The target is an acylphosphatase from Bacillaceae.

Target sequence: MKRLHVIVHGRVQGVGFRYYAQHEALKWDLTGWVKNNEDGTVELEAQGHEERIHLFIDKIRQGSPFSKVTHLDIQSIDPIPNEKTFRIIY

Starting nanobody, numbered sequentially along the chain: QVQLQESGGGLVQPGGSLRLSCIASGRTSSIRAMGWFRQVPGKERTFVSGIYWNPGRTYYVNSVKGRFTISRDRAKNTVYLQMNSLKPEDTAVYYCAAKLYYDTYDYWGQGTQVTVSS

Backbone model:
């Protein structure tokens, strides 16, 4: 069980990115959350099996069709027990 | 470059349905994705639904899931948005958008007005 904290840079707000991230996370049975930051970045945490998290990160680098991801800041963090969903935080 | 033409907007009562169409012309062989955004006066344009041209995967904002369906006809270079169970909150100008594989620009149509009102 692995958990990542990610800051997504680029043209990533107002282009459906959070909904794309949620859809991809649920596809790989990941839990966590995603939100828009006031500085224009998207912040997320994703938790699950290591191989599935790497597949998810590849999709985050690709981005939603109308986004442009320029950079990811990725940090490994401690897993959270009993997390059941991947939700959008406002 | 690609040109987009929307159609299918109009006035409908709450609970009604509309089907939007968007025909792409020009360099259509390079289309990576198409989608729909909407804009209420005084607010930013917001994402509604999108479809990757290949393999046809779709995605939606939560507020329209179960009510709206995006689909495409690759032979006609057309994307559709079937809008069911329409609510007054869905009132907006709906814009078609396209993304090409090697182009950095997003392409936009002129918009079509959808009004949901009793």
């Amino acid at each position: 069980m692995k958990r990542l904290h990610v800051i997504v840079h680029g043209r990533v707000q107002g282009v459906g990115f959070r909904y794309y991230a949620q859809h991809e996370a649920l596809k790989w049975d990941l839990t966590g959350w995603v939100k828009n930051n006031e500085d224009g970045t998207v912040e997320l945490e994703a938790q699950g099996h290591e191989e599935r998290i790497h597949l998810f990160i590849d999709k985050i680098r690709q981005g939603s069709p109308f986004s442009k991801v320029t950079h990811l800041d990725i940090q490994s963090i401690d897993p959270i027990p009993n997390e059941k969903t991947f939700r959008i935080i406002y | 470059q690609v040109q987009l033409q929307e159609s299918g907007g109009g006035l409908v009562q709450p609970g009604g349905s509309l089907r939007l169409s968007c025909i792409a012309s020009g360099r259509t062989s390079s289309i990576r994705a198409m989608g729909w955004f909407r804009q209420v006066p005084g607010k930013e344009r917001t994402f509604v639904s999108g479809i990757y041209w290949n393999p046809g995967r779709t995605y939606y904002v939560n507020s329209v899931k179960g009510r709206f369906t995006i689909s495409r006809d690759r032979a006609k270079n057309t994307v559709y948005l079937q809008m069911n169970s329409l609510k007054p909150e869905d009132t907006a100008v709906y814009y078609c958008a396209a993304k090409l594989y090697y182009d950095t620009y997003d392409y936009w149509g002129q918009g079509t007005q959808v009004t949901v009102s009793s």

All structures and binding effects here are inferred by computation rather than observed in experiments.

## Round 1: M34A/T104N

The M34A/T104N variant, set against the starting nanobody, is predicted to be an equivalent binder. M34 in CDR1 only grazes target F66, as does alanine. T104 in CDR3 brushes target R11, while asparagine finds no lasting partner. Neither original side chain seems to contribute much here, and the starting design remains the incumbent.

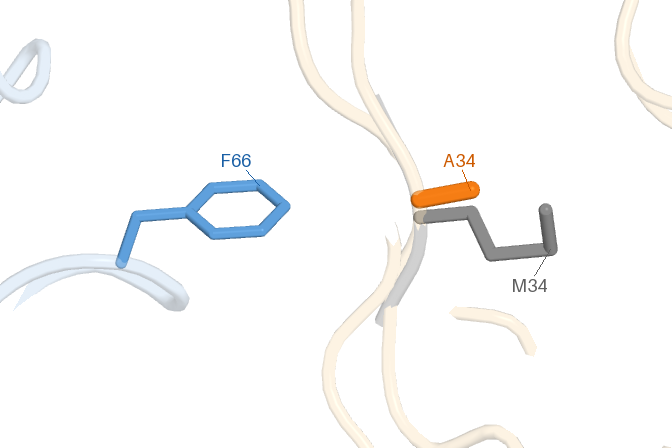
M34A near target F66, with the old side chain in gray, the new one in orange and target residues in blue. Only one of the repeated predictions is pictured each time, with dashes for its possible hydrogen bonds; the discussion ignores those that don't recur across predictions.

## Round 2: D106I

For D106I, the computed verdict is a greatly improved binder. D106 in CDR3 forms a salt bridge with target R11. Isoleucine gives that up and rests against both R11 and target F66. Elsewhere, binder R32 gains hydrogen bonds to the target backbone at Q62 and P65, binder Y52 gains one at S64, and binder R57 loses its salt bridge to target E24.

An exposed salt bridge competes with water and often earns little. Covering F66 and the aliphatic stem of R11 probably earns more, and may seat CDR1 better too. D106I is carried forward.

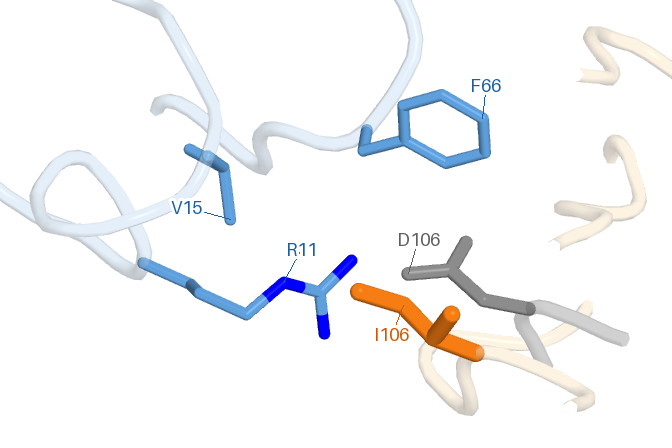
D106I beside target R11, V15 and F66.

## Round 3: Y52W/T104V

The Y52W/T104V pair is predicted to reduce affinity. Y52 in CDR2 lies against target S64 and P65 and hydrogen-bonds to the backbone of G63 and S64. Tryptophan keeps only the packing. Position 104 now has a backbone hydrogen bond to target R11, which valine retains.

Binder R32 loses its bonds to target Q62 and P65, while binder R57 regains its bridge to target E24. The bulky indole may be displacing the target loop, though this round cannot separate the edits. Both are dropped.

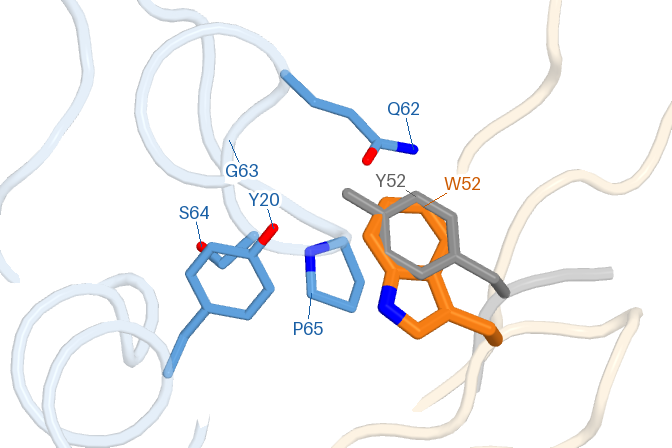
Y52W with target Y20 and the loop from Q62 to P65.

## Round 4: T104N/I106D

Applied to the incumbent, T104N/I106D is predicted to be severely detrimental to binding. Asparagine loses the backbone bond from position 104 to target R11 and only skims R11 and K68. Aspartate restores the R11 salt bridge at the expense of contact with target F66. Binder F47 also leaves F66, and binder R32 loses its bonds to target Q62 and P65.

Since this undoes round 2, and T104N was tolerated alongside M34A, I106D is the likelier cause. Even with the bridge from binder R57 to target E24 restored, charge pairing does not compensate. The incumbent stays.

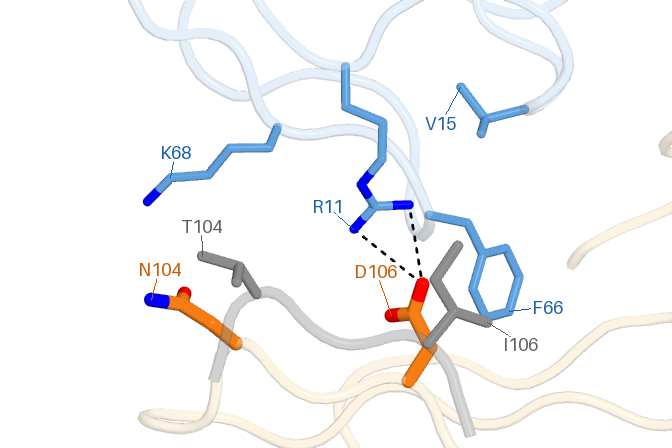
T104N and I106D with target R11, V15, F66 and K68.

## Round 5: G50L

With G50L, the nanobody is expected to bind less strongly. G50 in CDR2 makes marginal contact with target P65 and F66, and leucine presses against both. New hydrogen bonds also appear, from binder Y59 to target H23 and from the backbone of binder N62 to target Y19.

However, binder R32 loses its bonds to target Q62 and P65, and binder F47 loses target F66. Glycine probably leaves room for the target loop, so filling that space shifts the fit. G50 is kept.

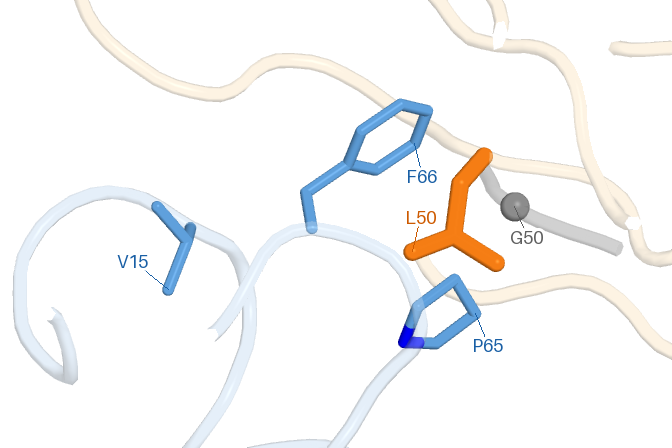
G50L facing target V15, P65 and F66.

## Round 6: G35R

The G35R variant is predicted to be a far weaker binder than the incumbent. G35, at the end of CDR1, sits just within reach of target F66. With arginine there, no reliable binding arrangement emerges, so new contacts cannot be described. A long, charged side chain plausibly takes up the nonpolar space that F66 needs. The edit is discarded.

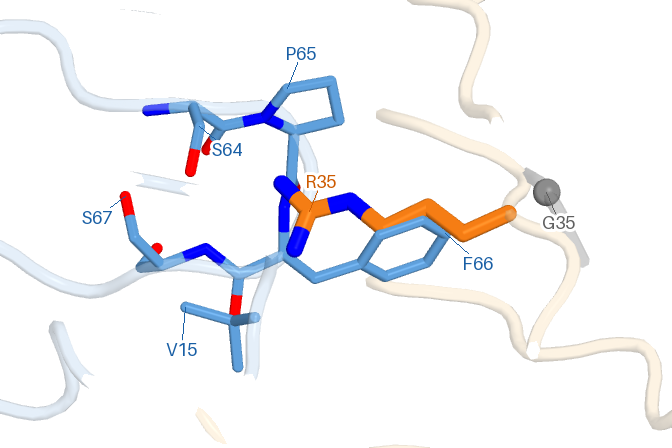
G35R, overlaid on the incumbent's pose, with target V15 and S64 to S67.

## Round 7: M34I

The computed verdict on M34I is a badly impaired binder. Methionine has only a glancing contact with target F66, yet the isoleucine variant cannot be placed on the target with confidence. The contacts do not explain this.

This position usually points into the nanobody's core. Alanine was tolerated in round 1, so isoleucine's branched shape may be disturbing the support beneath CDR1. M34 stays.

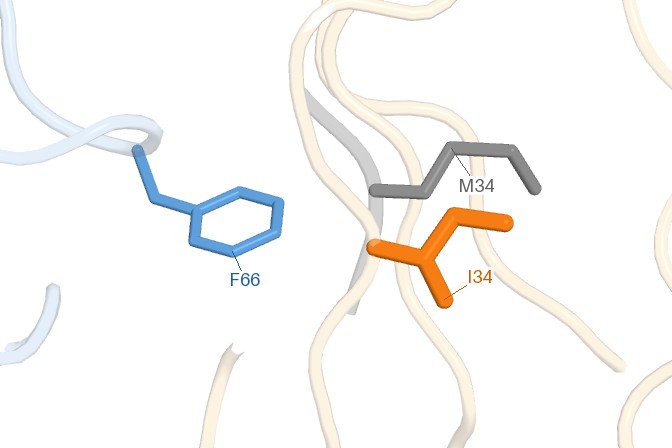
M34I near target F66.

## Round 8: T104V

The T104V edit is predicted to be neutral for affinity. Both residues hydrogen-bond to target R11 through their backbone, so the threonine hydroxyl appears dispensable. This also points to Y52W as the source of the loss in round 3. The incumbent is unchanged.

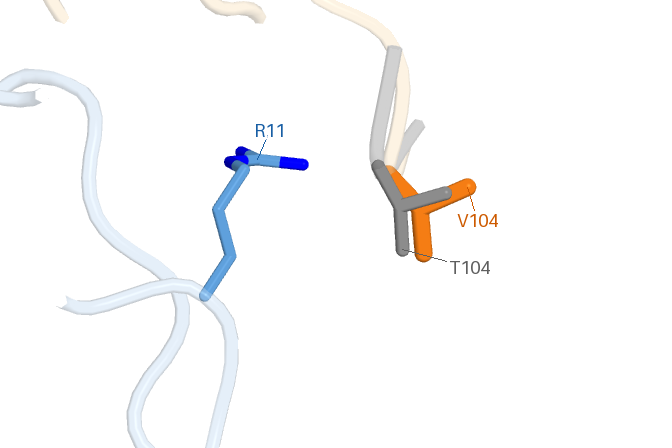
T104V next to target R11.

## Round 9: Y52F

Applied to the incumbent, Y52F is predicted to be beneficial for binding. Removing the hydroxyl ends the hydrogen bonds to the target backbone at G63 and S64. The ring still lies against S64 and P65, and now meets target Y20 as well.

Those bonds may not have repaid the cost of stripping water from the hydroxyl. Tryptophan also lacks them but fared worse, which suggests that ring size and fit matter most here. Y52F joins D106I in the incumbent.

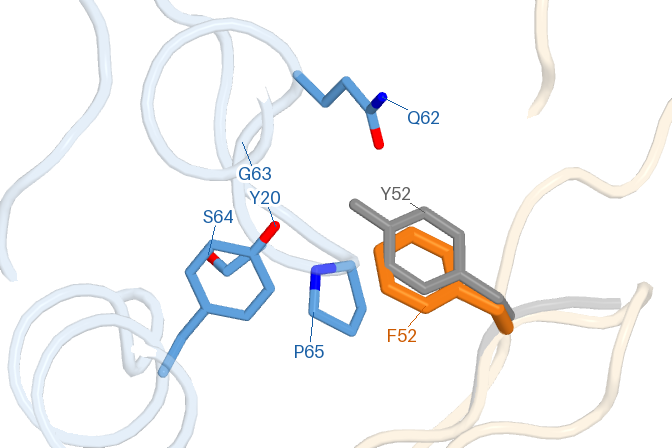
Y52F among target Y20, Q62, G63, S64 and P65.

## Round 10: A33S

With A33S, the nanobody is expected to bind about as strongly as the incumbent. A33 in CDR1 sits against target P65. Serine preserves that contact and adds a hydrogen bond to the P65 backbone. The new bond probably just offsets the cost of burying a polar group, and alanine is kept.

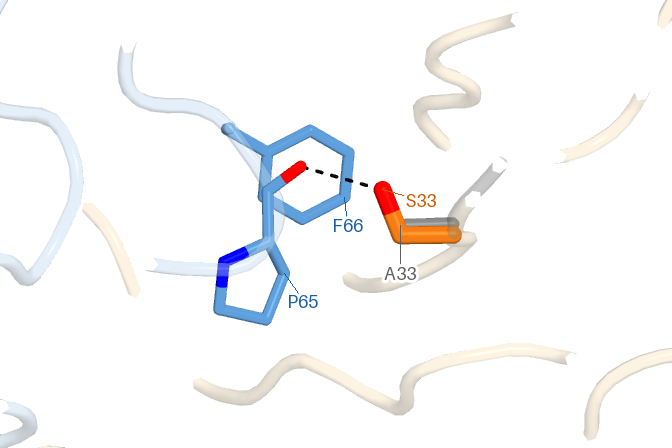
A33S beside target P65 and F66.

## Round 11: T58A/T104D

The T58A/T104D variant, compared with the incumbent, is predicted to be a stronger binder. Position 58 in CDR2 has no persistent target contact as either residue. D104 keeps the backbone bond to target R11, and its side chain now lies against target K68 and forms a salt bridge with it.

Unlike aspartate at 106, this one adds a charge pair without sacrificing coverage of target F66. That is a plausible source of the gain, but neither edit is tested alone. Both are carried forward.

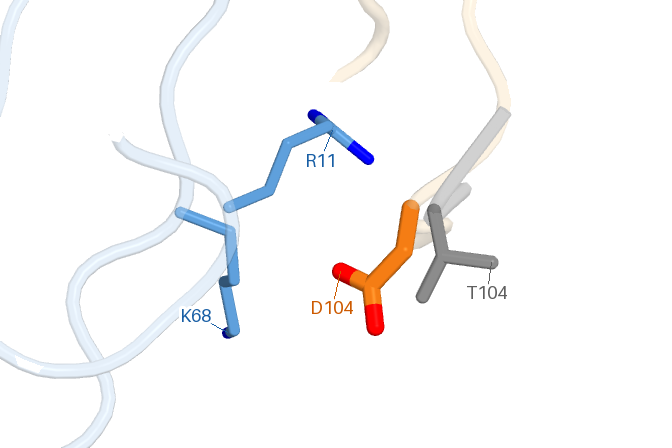
T104D with target R11 and K68.

## Round 12: G50M

G50M receives a computed verdict of a much poorer binder. Like leucine, methionine turns glycine's faint contact with target P65 and F66 into close packing. Binder F47 picks up a backbone hydrogen bond to target G14 and contact with Y19, and binder R57 bonds to target H23.

Meanwhile, binder R32 loses its backbone partners at target Q62, S64 and P65. Even a flexible side chain seems to push this loop away from CDR1. Glycine stays.

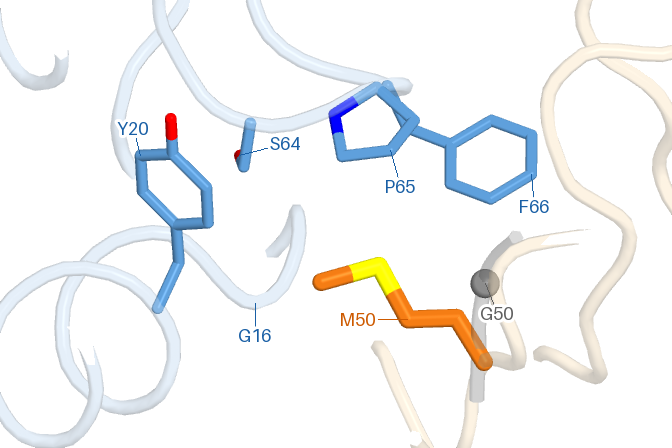
G50M with target G16, Y20, S64, P65 and F66.

## Round 13: G35Q/K99F

The G35Q/K99F pair is predicted to reduce affinity sharply. In the incumbent, G35 borders target F66, while K99 in CDR3 rests against F66 and lies close to the like charge of target R11. The variant yields no dependable model of the complex.

Round 6 makes crowding at position 35 a reasonable suspect, but a rigid ring at 99 could also obstruct F66. Neither edit is kept.

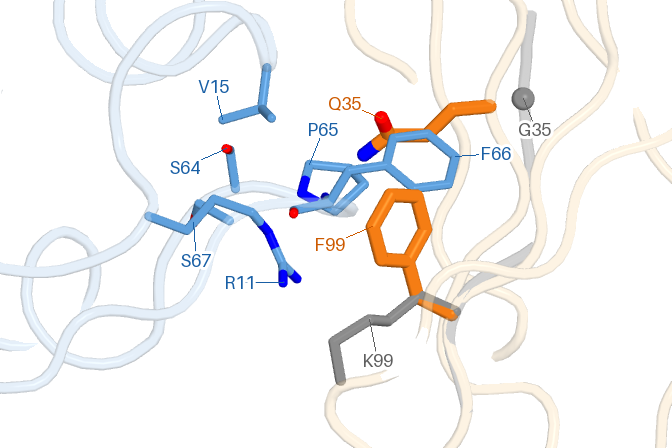
G35Q and K99F, overlaid on the incumbent's pose, with target R11, V15 and S64 to S67.

## Round 14: A33S

Applied to the incumbent that now includes T58A/T104D, A33S is predicted to be neutral for binding. As in round 10, serine keeps alanine's contact with target P65 and adds a hydrogen bond to its backbone. Either small residue appears to suit this spot, and alanine remains.

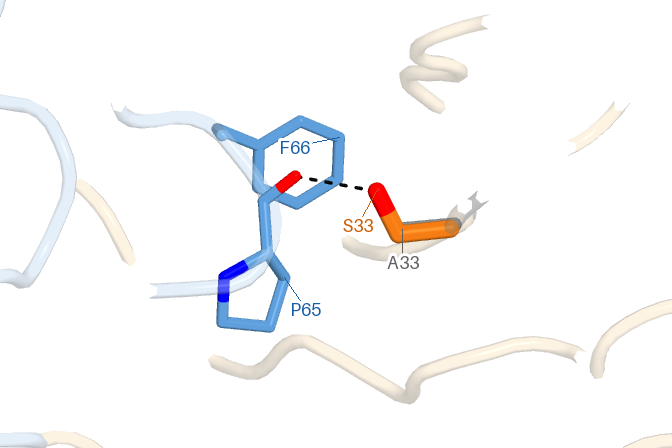
A33S next to target P65 and F66.

## Round 15: P55D/D103E

With P55D/D103E, the nanobody is expected to bind about as strongly as before. Neither position 55 in CDR2 nor 103 in CDR3 holds a stable target contact, before or after editing. Binder R57 is no longer close to the like charge of target K27, but that relief brings no evident benefit. The incumbent stands.

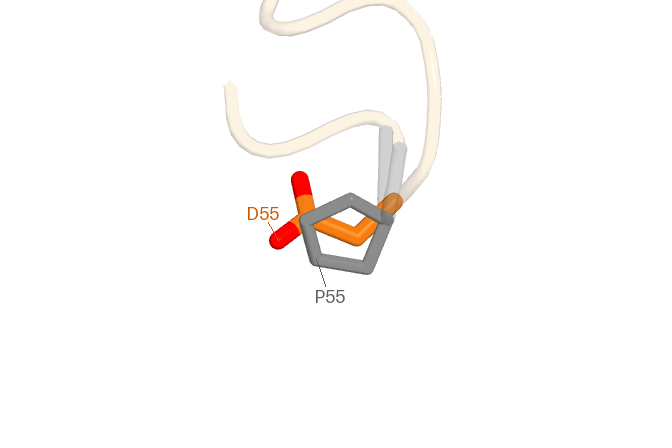
P55D, with no target residue close enough to be drawn.

## Round 16: K99Q

The K99Q variant is predicted to be equivalent to the incumbent as a binder. Glutamine removes the positive charge near target R11, stays against target F66, and hydrogen-bonds to the backbone of F66 and S67. However, binder R32 loses its bond to target P65. These changes may cancel, or the repulsion may have been mild to begin with. K99 is retained.

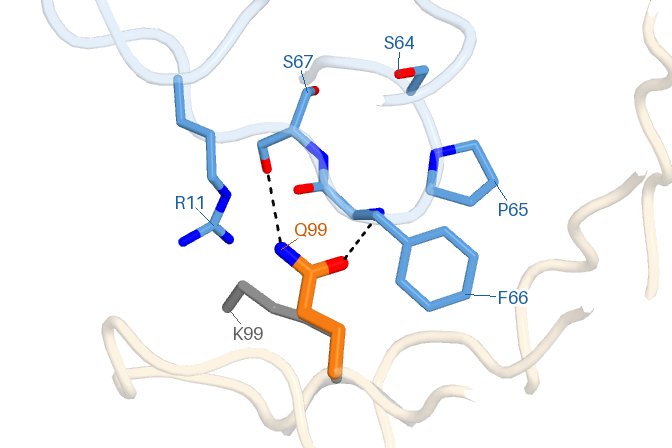
K99Q with target R11 and S64 to S67.

## Round 17: Y101E

For Y101E, the computed verdict is an equivalent binder. Neither tyrosine nor glutamate at this CDR3 position engages the target consistently. That is probably why such a large change in chemistry makes so little difference, and the incumbent is kept.

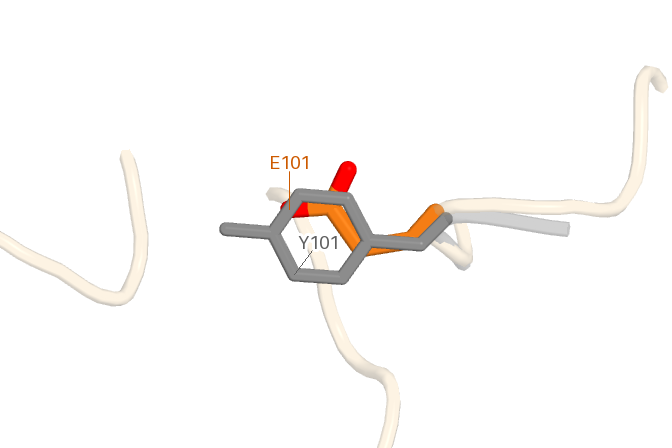
Y101E, with no target residue near enough to be shown.

## What this target wants from a binder

The best design carries Y52F/T58A/T104D/D106I. It has a confidently modelled interface and is predicted to bind far better than the starting nanobody.

Final sequence: QVQLQESGGGLVQPGGSLRLSCIASGRTSSIRAMGWFRQVPGKERTFVSGIFWNPGRAYYVNSVKGRFTISRDRAKNTVYLQMNSLKPEDTAVYYCAAKLYYDDYIYWGQGTQVTVSS

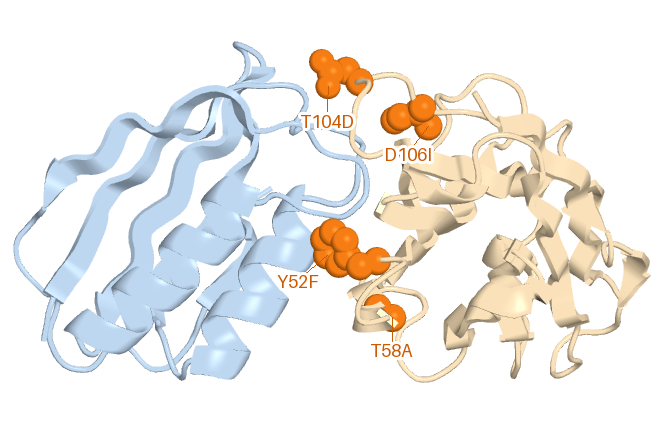
The final complex, with the target in pale blue, the binder in pale orange and the side chains that differ from the start as orange spheres.

The predictions favor a snug, largely nonpolar cradle for target P65 and F66. Binder F37, F47, A97, I106 and the stem of K99 surround F66, while A33, F52 and Y59 meet P65. Position 106 does much better with isoleucine than aspartate, 52 does best with phenylalanine among the aromatics tried, and 33 accepts alanine or serine. Binder F37 and F47 also cover target V15, and binder Y59, V61 and N62 engage the target helix from Y19 to E24, though none of these is tested by an edit.

Polar contacts complete the fit. Binder R32 hydrogen-bonds to the target backbone from Q62 to P65, and losing several of those bonds repeatedly accompanies weaker predicted binding. An aspartate at binder 104 pairs with target K68 and is favored in combination with T58A. Position 99 accepts lysine or glutamine, while the edits at 55, 101 and 103 make little difference.

The predictions argue against replacing the binder's glycines at 35 and 50 with large side chains, and against isoleucine at 34 or tryptophan at 52. A new hydrogen bond or closer packing is not enough in itself: the favored designs leave room for the target's P65–F66 loop and keep it seated against CDR1.